Interviewer: What surface of the target does this binder cover?

Designer: On the phosphatase YwpJ, the minibinder spans a helix with exposed hydrophobic side chains, a few strand residues and several loops rich in aspartate and asparagine. Every structure and outcome here is computed by a model's assessment of the interface, and none is measured.

Interviewer: The target sequence is MIKLIASDMDGTLLNSNHEIDKETVMAINKAEEAGIIFAISTGREYDNVEPLLKVNDIRCQCVLMNGAEYRDEDGNILEVINIEQSVATKIINILQDAKVSARIFTNRGIYTTDTKEEALKEMTYRTKSFNPSLTLEEAIEIAKEQPYFVQLKYISDLNEFMNSDIEIRKFVAFHNDIELINKMKRVIGEIEGLAVSSSFEDNIEITHITAQKGIILAKVAKEMGLKREEVMVIGDSFNDYSMFEEFTESVAMGNAIPEIKEVAKYITDTNTNLGVAKAIYNVLEGKY

The starting binder, our first parent, is MEIRRKPSYIKIEIGSKVFSLPMFPIGDAGSYLSQVRSYLDENKDSEDPDVLELRRIVDRLYR

Computed backbone of the complex, before any changes:
């Protein structure tokens, strides 16, 4: 009998407006009324999760940053899994030597080794690519207001940063040159103790090897006294694969990549057609 | 086909389908891109002007 349902967010729980459908909120509430714990398992950091929970009056456990941080229903941090400073320094040096942009997810926000001017240039390029009718001046002004630019913190002295008590949870690296990204995945993948993945062909996501969605979810479920078969996982993409490895009670979204569909026990509808809600109802009705 | 530009993504409505094309490649982009690429693959032989235009947009943004 399913006692916990863990869902990915983007491409799974969230629709194409990046919101949770009202019917899905209702399904979550019904599952909790039936004694089923709902949990989120996402690559997002908490500040990009909490507003969506608050607006929908959802209190749930959260596996965050691909498993690098775990929080209870009230948002209290219960576990963190960090990349050690010496390993993080190796990653930064490799990426800087290759001129690959990085975002460093920490306990104090998101840092970059780029200068503000370099980060603005990258954001301007993306802004203009997404709306080619903009003048350069217009693209710059829009880029300055982008959340992914505004949120950035800058490292003025790398040695001071790395010798501080900063906690480094995850790297996201990206570059337009896909062959360079593939090379960086291989080079960084040779460093012991890392989980190296991609959510997109021009990026790299790096966490500690034990910070994977399925690994941390299995640990949490055991601490709750749950058997693996009492946990259902729902997902759609590469960073969900560890959940499908760890849990046989698994649901692929209708929009999931082929690799996820091939290993999933069930397939539900797409994220734009209430797939998570339908999966929850199937559990409640005993069809799963 | 309807195209609506949001601050950090493009929303595309084509027929009964709705897609999101995210601007920034942090973590969550692949989930949305795989949907539109799957749609384009299913319609690889289509001569529908909207499908052809969607393919051009996706190729420009992500390649």
């Amino acid at each position: 009998m399913i006692k916990l349902i863990a869902s990915d967010m983007d491409g799974t729980l969230l629709n194409s407006n990046h919101e949770i459908d009202k019917e899905t909120v209702m399904a979550i509430n019904k599952a909790e009324e039936a004694g089923i714990i709902f949990a989120i398992s996402t690559g997002r950091e908490y500040d990009n999760v909490e507003p969506l929970l608050k607006v929908n009056d959802i209190r749930c456990q959260c596996v965050l940053m691909n498993g690098a941080e775990y929080r209870d229903e009230d948002g209290n941090i219960l576990e963190v899994i960090n990349i050690e400073q010496s390993v993080a320094t190796k990653i930064i040096n490799i990426l800087q030597d290759a001129k690959v942009s990085a975002r460093i997810f920490t306990n104090r926000g998101i840092y970059t080794t780029d200068t503000k001017e370099e980060a603005l240039k990258e954001m301007t390029y993306r802004t203009k690519s997404f709306n080619p009718s903009l003048t350069l001046e217009e693209a710059i002004e829009i880029a300055k207001e982008q959340p992914y630019f505004v949120q950035l913190k800058y490292i003025s002295d790398l040695n001071e940063f790395m010798n501080s008590d900063i906690e480094i949870r995850k790297f996201v690296a990206f570059h337009n040159d896909i062959e360079l990204i593939n090379k960086m995945k291989r080079v960084i993948g040779e460093i012991e103790g890392l989980a190296v993945s991609s959510s997109f062909e021009d990026n790299i996501e790096i966490t500690h090897i034990t910070a994977q969605k399925g690994i941390i979810l299995a640990k949490v479920a055991k601490e709750m006294g749950l058997k693996r078969e009492e946990v259902m996982v729902i997902g759609d993409s590469f960073n969900d694969y560890s959940m499908f490895e760890e849990f046989t009670e698994s649901v692929a979204m209708g929009n999931a990549i082929p690799e996820i569909k091939e290993v999933a026990k069930y397939i539900t509808d797409t994220n734009t057609n209430l797939g998570v809600a339908k999966a929850i109802y199937n559990v409640l009705e005993g069809k799963y | 086909m309807e195209i609506r530009r949001k601050p950090s993504y493009i929303k595309i409505e084509i027929g009964s389908k709705v897609f999101s094309l995210p601007m920034f490649p942090i973590g969550d982009a692949g989930s949305y891109l795989s949907q539109v690429r799957s749609y384009l693959d299913e319609n690889k032989d289509s001569e529908d002007p909207d499908v052809l235009e969607l393919r051009r947009i996706v190729d420009r943004l992500y390649r």

The opening round changes the binder by Met23Ile, Ser31Arg, Leu33Val and Leu61Thr. What happens?

Designer: The modelled interface deteriorates sharply, leaving no reliable placement. In the parent, loop residue Met23 and second-helix Leu61 touch target Phe130. On the first helix, Leu33 meets target Phe200, and Ser31 hydrogen-bonds to target Asp236 and the Asp10 backbone. Arginine may be too bulky there, but the four effects cannot be separated.

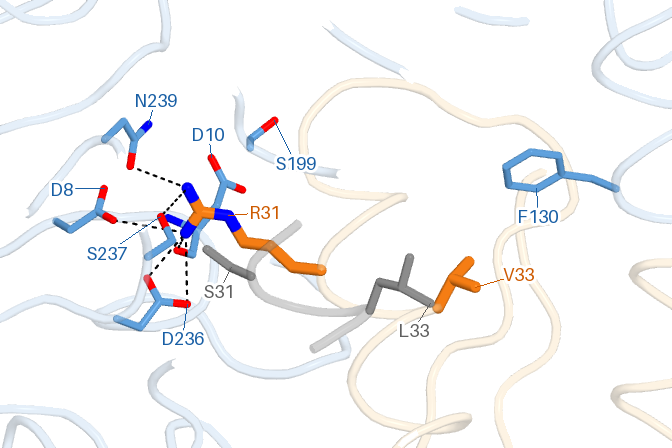
Ser31Arg and Leu33Val near target Asp10, Ser199 and Asp236, with old side chains gray, new ones orange and target residues blue. Only one of the repeated predictions is pictured each time, with dashes for its possible hydrogen bonds; the text goes by what most predictions agree on, which may be fewer bonds.

Interviewer: What about Ala29Lys with Ser31Thr?

Designer: This variant is far less likely to bind, by the model, and its position is uncertain. First-helix Ala29 rests against target Phe200, where a long, charged lysine may not fit. Threonine keeps the hydroxyl of Ser31, but its extra methyl could crowd the site.

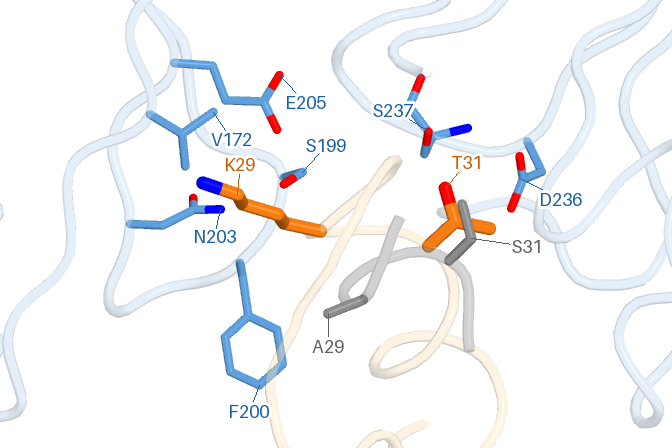
Ser31Thr and Ala29Lys, overlaid on the parent's pose, near target Phe200 and Asp236.

Interviewer: And Met23Gln with Ser34Gly?

Designer: The modelled interface deteriorates. Polar Gln23 keeps the backbone hydrogen bond to target Arg126 and still touches Phe130, but loses methionine's packing against Arg126 and Thr127. Ser34 only grazed the target, though glycine could loosen the first helix. New backbone bonds from binder residues 60 and 61 do not compensate.

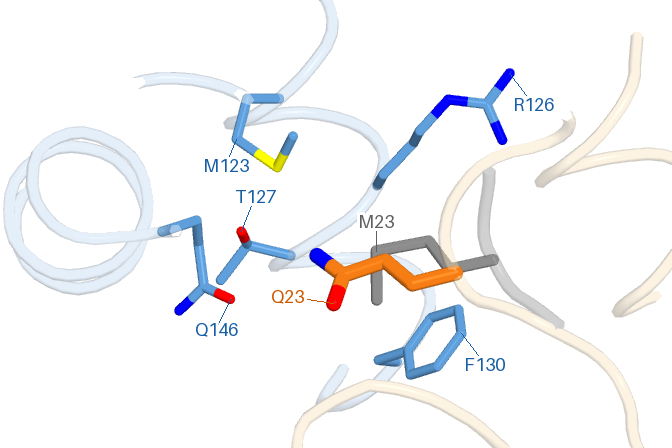
Met23Gln beside target Arg126, Thr127 and Phe130.

Interviewer: How do Leu21Met, Phe24Leu, Ser34Trp and Gln35Leu fare?

Designer: Binding becomes much less likely, by the model, with no dependable pose. Loop residue Phe24 lay against target Met123, Arg126, Tyr148 and Phe174, which leucine may cover less well. First-helix Gln35 gives up the amide that bonded to target Asn271. Third-strand Leu21 and helical Ser34 had little contact, although tryptophan adds considerable bulk.

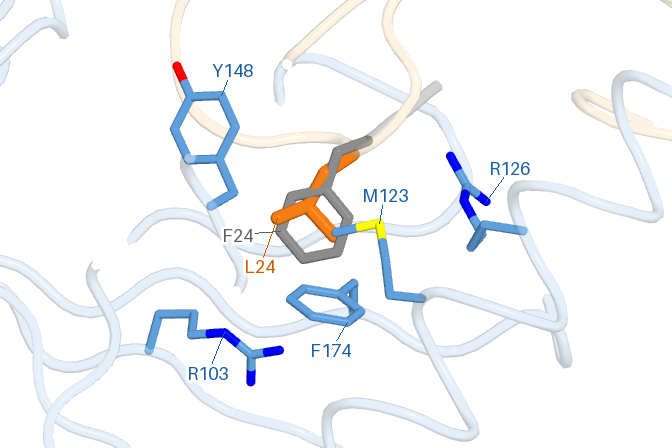
Phe24Leu among target Met123, Arg126, Tyr148 and Phe174.

Interviewer: Next come Met23Phe, Phe24Tyr, Ser34Val and Leu61Tyr.

Designer: The modelled interface improves, and this becomes the parent. Phe23 keeps the backbone bond to target Arg126 and lies against Thr127, Phe130, Asn131 and Ile142. Tyr61 reaches well beyond leucine's contact with target Phe130, hydrogen-bonding to Glu122 and Asn176 and lining Tyr125, Arg126 and Ser129. Val34 adds nonpolar contact with target Phe200, while Tyr24 retains only Met123. Broader coverage of the target helix plausibly helps, though no change is isolated.

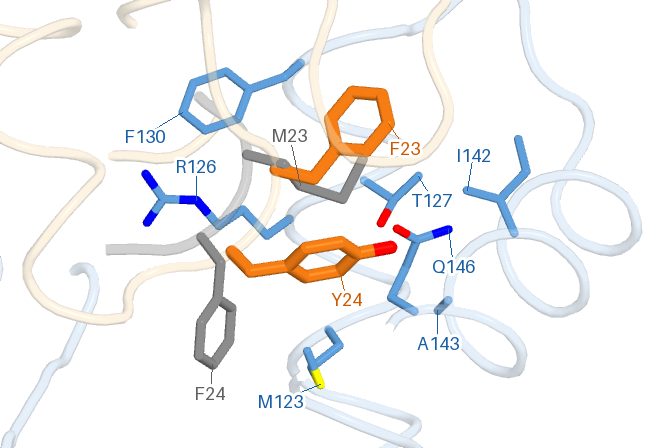
Met23Phe and Phe24Tyr near target Met123, Thr127, Phe130 and Ile142.

Interviewer: What follows from Ile10Leu, Pro22Asp, Asp28Asn and Arg60Gln?

Designer: The design is less likely to bind, by the model. On the first helix, neutral Asn28 avoids repelling target Asp10 but gives up the salt bridge to Arg44. Second-helix Gln60 holds target Ser129 yet loses Pro132, and the binder's Tyr61 loses its bond to target Glu122. In the strands, Leu10 gains packing on target Asn131 and Asp22 a backbone bond to Arg126, apparently too little to offset the losses.

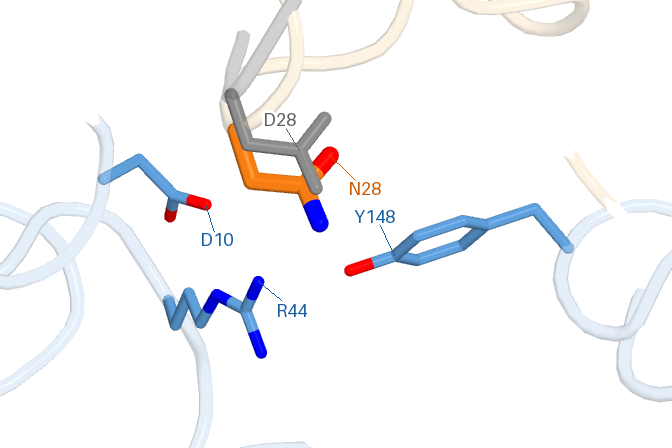
Asp28Asn beside target Asp10, Arg44 and Tyr148.

Interviewer: Take Leu33Gly with Arg37Tyr.

Designer: The modelled interface deteriorates severely, and the binder has no convincing placement. Both first-helix residues lay against target Phe200, and Arg37 also paired with Glu201. Glycine offers no side chain and tyrosine no positive charge, so this helix probably loses its hold on that loop.

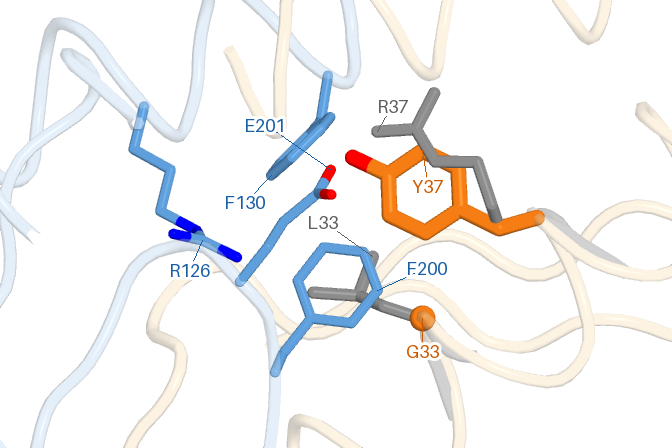
Arg37Tyr and Leu33Gly, overlaid on the parent's pose, near target Phe200 and Glu201.

Interviewer: What do Ile26Lys and Ile57Asn do?

Designer: They make binding far less likely, by the model, which cannot settle on a pose. Loop residue Ile26 sat against target Arg103, Phe105 and Tyr148, and second-helix Ile57 against Phe130. Polar replacements probably suit those aromatic surfaces poorly, and lysine could also repel target Arg103.

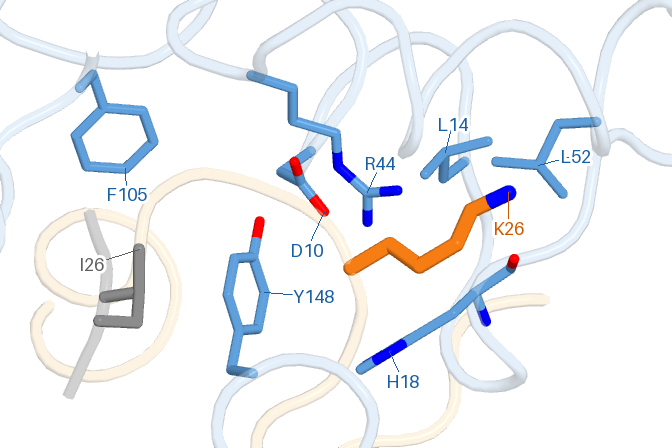
Ile26Lys, overlaid on the parent's pose, near target Arg44, Phe105 and Tyr148.

Interviewer: And Arg37Ala with Tyr61Arg?

Designer: A large deterioration of the modelled interface follows, without a trustworthy pose. Alanine cannot form the salt bridge to target Glu201. Arginine at 61 replaces the ring that lay along the target helix and could bring positive charge close to target Arg126. Either might be responsible.

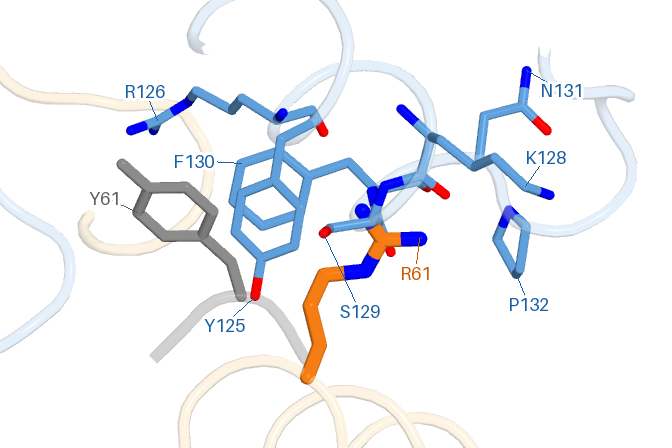
Tyr61Arg, overlaid on the parent's pose, beside target Tyr125, Arg126 and Phe130.

Interviewer: How about Phe23Met, Leu33Ile, Arg60Gln and Tyr62Phe?

Designer: By the model, this one is much less likely to bind. Met23 keeps only target Phe130, and Gln60 scarcely reaches Ser129. Near the binder's end, Phe62 lacks the hydroxyl that presumably bonded to target Asp202, and it loses Ile178 too. Ile33 still meets target Phe200, but the binder's Tyr61 loses target Glu122 and Tyr125. These conservative changes together thin the contacts.

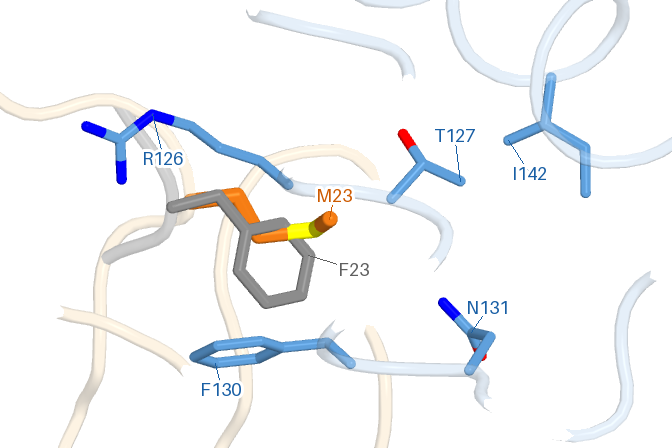
Phe23Met near target Thr127, Phe130, Asn131 and Ile142.

Interviewer: What is the result of Phe23Leu with Asp28Lys?

Designer: The modelled interface deteriorates greatly, and the binder sits differently. Leu23 keeps target Ile142 and gains a backbone bond to Asn131, but leaves Arg126, Thr127 and Phe130. Lys28 pairs with target Asp236 instead of Arg44. A new salt bridge is no assurance of a better overall fit.

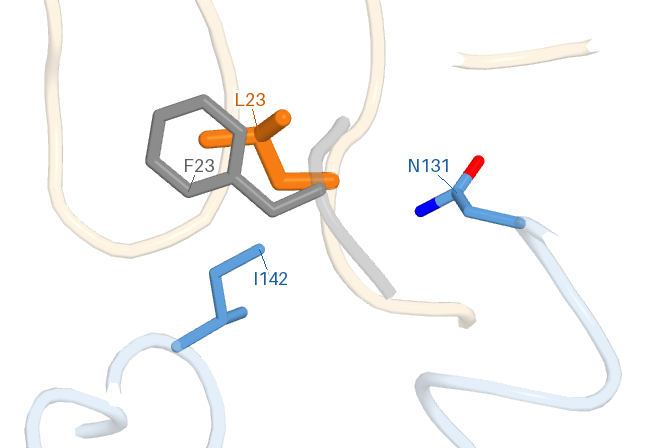
Phe23Leu, with the parent laid onto the new pose, near target Asn131 and Ile142.

Interviewer: Consider Tyr9Phe and Tyr24Ile.

Designer: Binding is again far less likely, by the model, and the pose shifts. Second-strand Phe9 still lies on target Asn17 and His18 but loses the hydrogen bond to the Asn17 backbone. Ile24 still touches target Met123. The damage spreads further: binder Phe23 loses target Thr127 and Ile142, and binder Tyr61 loses target Glu122. The original residues may help seat the whole binder.

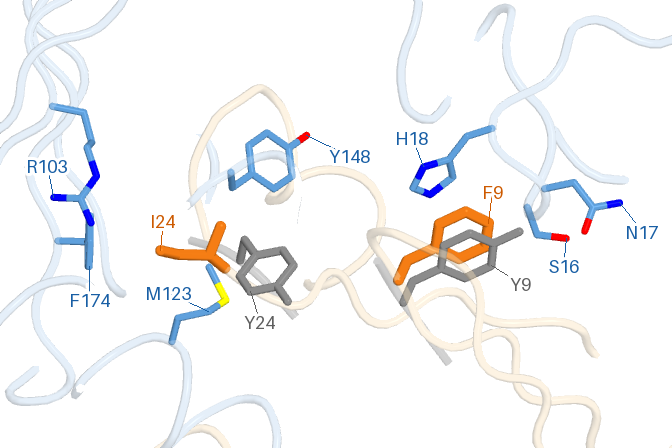
Tyr24Ile and Tyr9Phe near target Asn17, His18, Met123 and Tyr148.

Interviewer: And Tyr9Lys with Ile57Leu?

Designer: Here the modelled interface deteriorates steeply, with no clear placement. Lysine removes the ring that rested on target Asn17 and His18. Leucine keeps position 57 hydrophobic, though its different branching might fit target Phe130 less well.

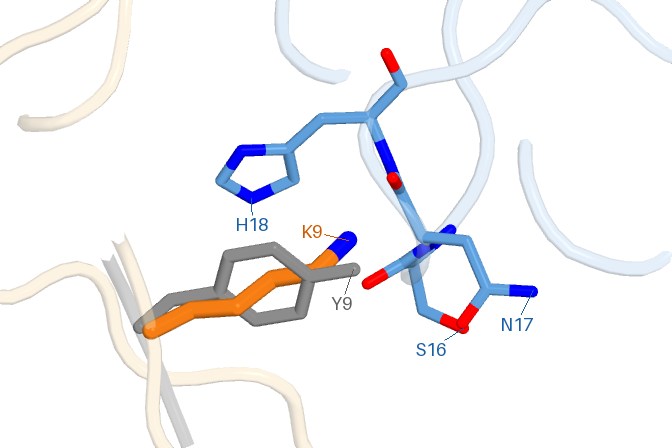
Tyr9Lys, overlaid on the parent's pose, beside target Ser16, Asn17 and His18.

Interviewer: What happens with Arg5Leu and Asp28Glu?

Designer: The design is more likely to bind, by the model, and both changes pass into a new parent. First-strand Leu5, like the arginine, only brushes the target near Leu134 and Ile142. Glu28 still touches target Asp10, without the close approach of like charges, but loses the Arg44 salt bridge. Binder Phe23 gains target Gln146. Eased repulsion might help, but Asn28 also removed it in a variant that fared worse, so the contacts do not fully explain the gain.

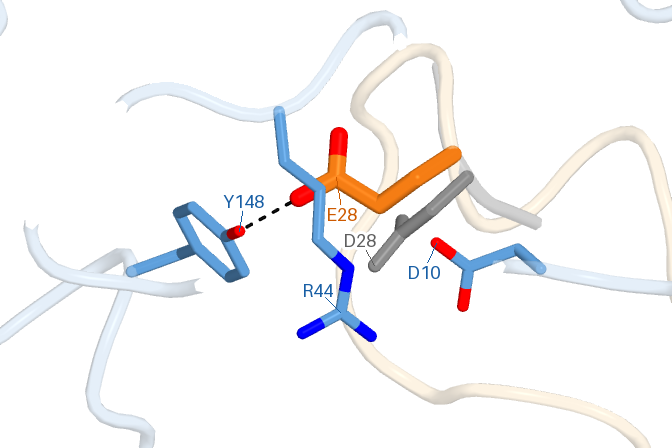
Asp28Glu beside target Asp10, Arg44 and Tyr148.

Interviewer: How do Leu5Met, Val18Phe, Pro22Lys and Tyr61Arg compare?

Designer: The modelled interface deteriorates heavily, and no pose is credible. Leu5 had little contact. In the third strand, Val18 touched target Ser16, where phenylalanine may be too large, and Pro22 bonded through its backbone to target Arg126, which lysine could repel. Tyr61Arg again sacrifices a widely connected ring, making it a suspect, though it never appears alone.

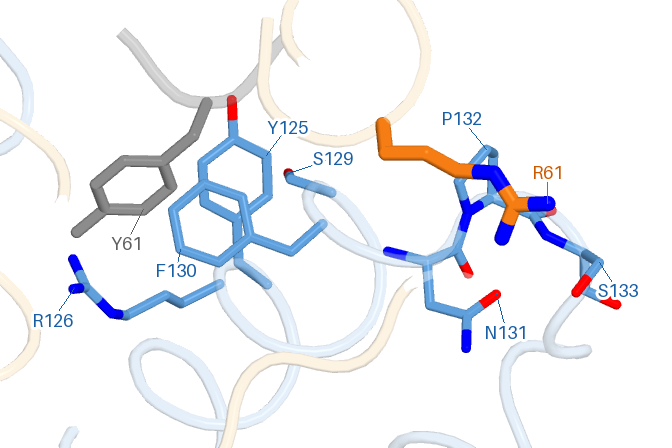
Tyr61Arg, overlaid on the parent's pose, near target Arg126, Ser129 and Phe130.

Interviewer: And Ser8Ile with Ser31Glu?

Designer: The pair leaves the design far less likely to bind, by the model, and without a secure placement. Loop residue Ser8 only skimmed target Gln146. Ser31 bonded to the backbone of target Asp10, and glutamate would put bulk and negative charge beside that acid and Asp236.

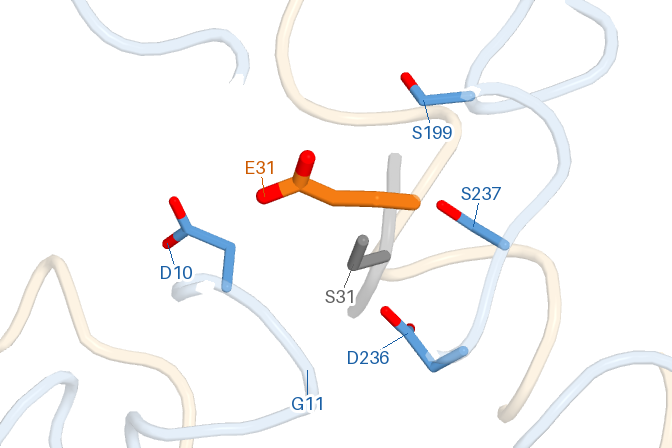
Ser31Glu, overlaid on the parent's pose, near target Asp10, Asp236 and Ser237.

Interviewer: Which design is best overall?

Designer: The one carrying Arg5Leu, Met23Phe, Phe24Tyr, Asp28Glu, Ser34Val and Leu61Tyr. Its interface is confidently predicted, and it is far more likely to bind than the start, by the model.

Its sequence is MEIRLKPSYIKIEIGSKVFSLPFYPIGEAGSYLVQVRSYLDENKDSEDPDVLELRRIVDRYYR

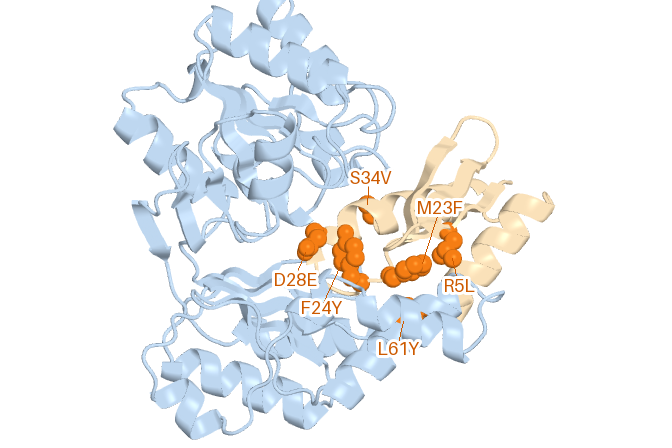
The whole final complex, with the target pale blue, the binder pale orange and side chains that differ from the start as orange spheres.

Interviewer: So what does this target want from a binder?

Designer: The predictions favor aromatic binder residues at 23, 24 and 61 along the target helix from Glu122 to Phe130, supported by Ile57, with Ile26 on target Tyr148 and Phe174. Around target Phe200 they favor nonpolar Leu33 and Val34, with Arg37 pairing with target Glu201. Binder Tyr9 and Tyr62 supply both rings and hydroxyls to the target's polar loops, and Arg60 reaches target Ser129 and Pro132. Beside target Asp10, the preferred binder residues are glutamate at 28 and a small serine at 31.

The predictions argue against enlarging Ser31, putting arginine at 61, giving up the charge at 37, or placing polar side chains at 23, 26 and 57. Because every round combines changes, each preference remains an inference from the combinations.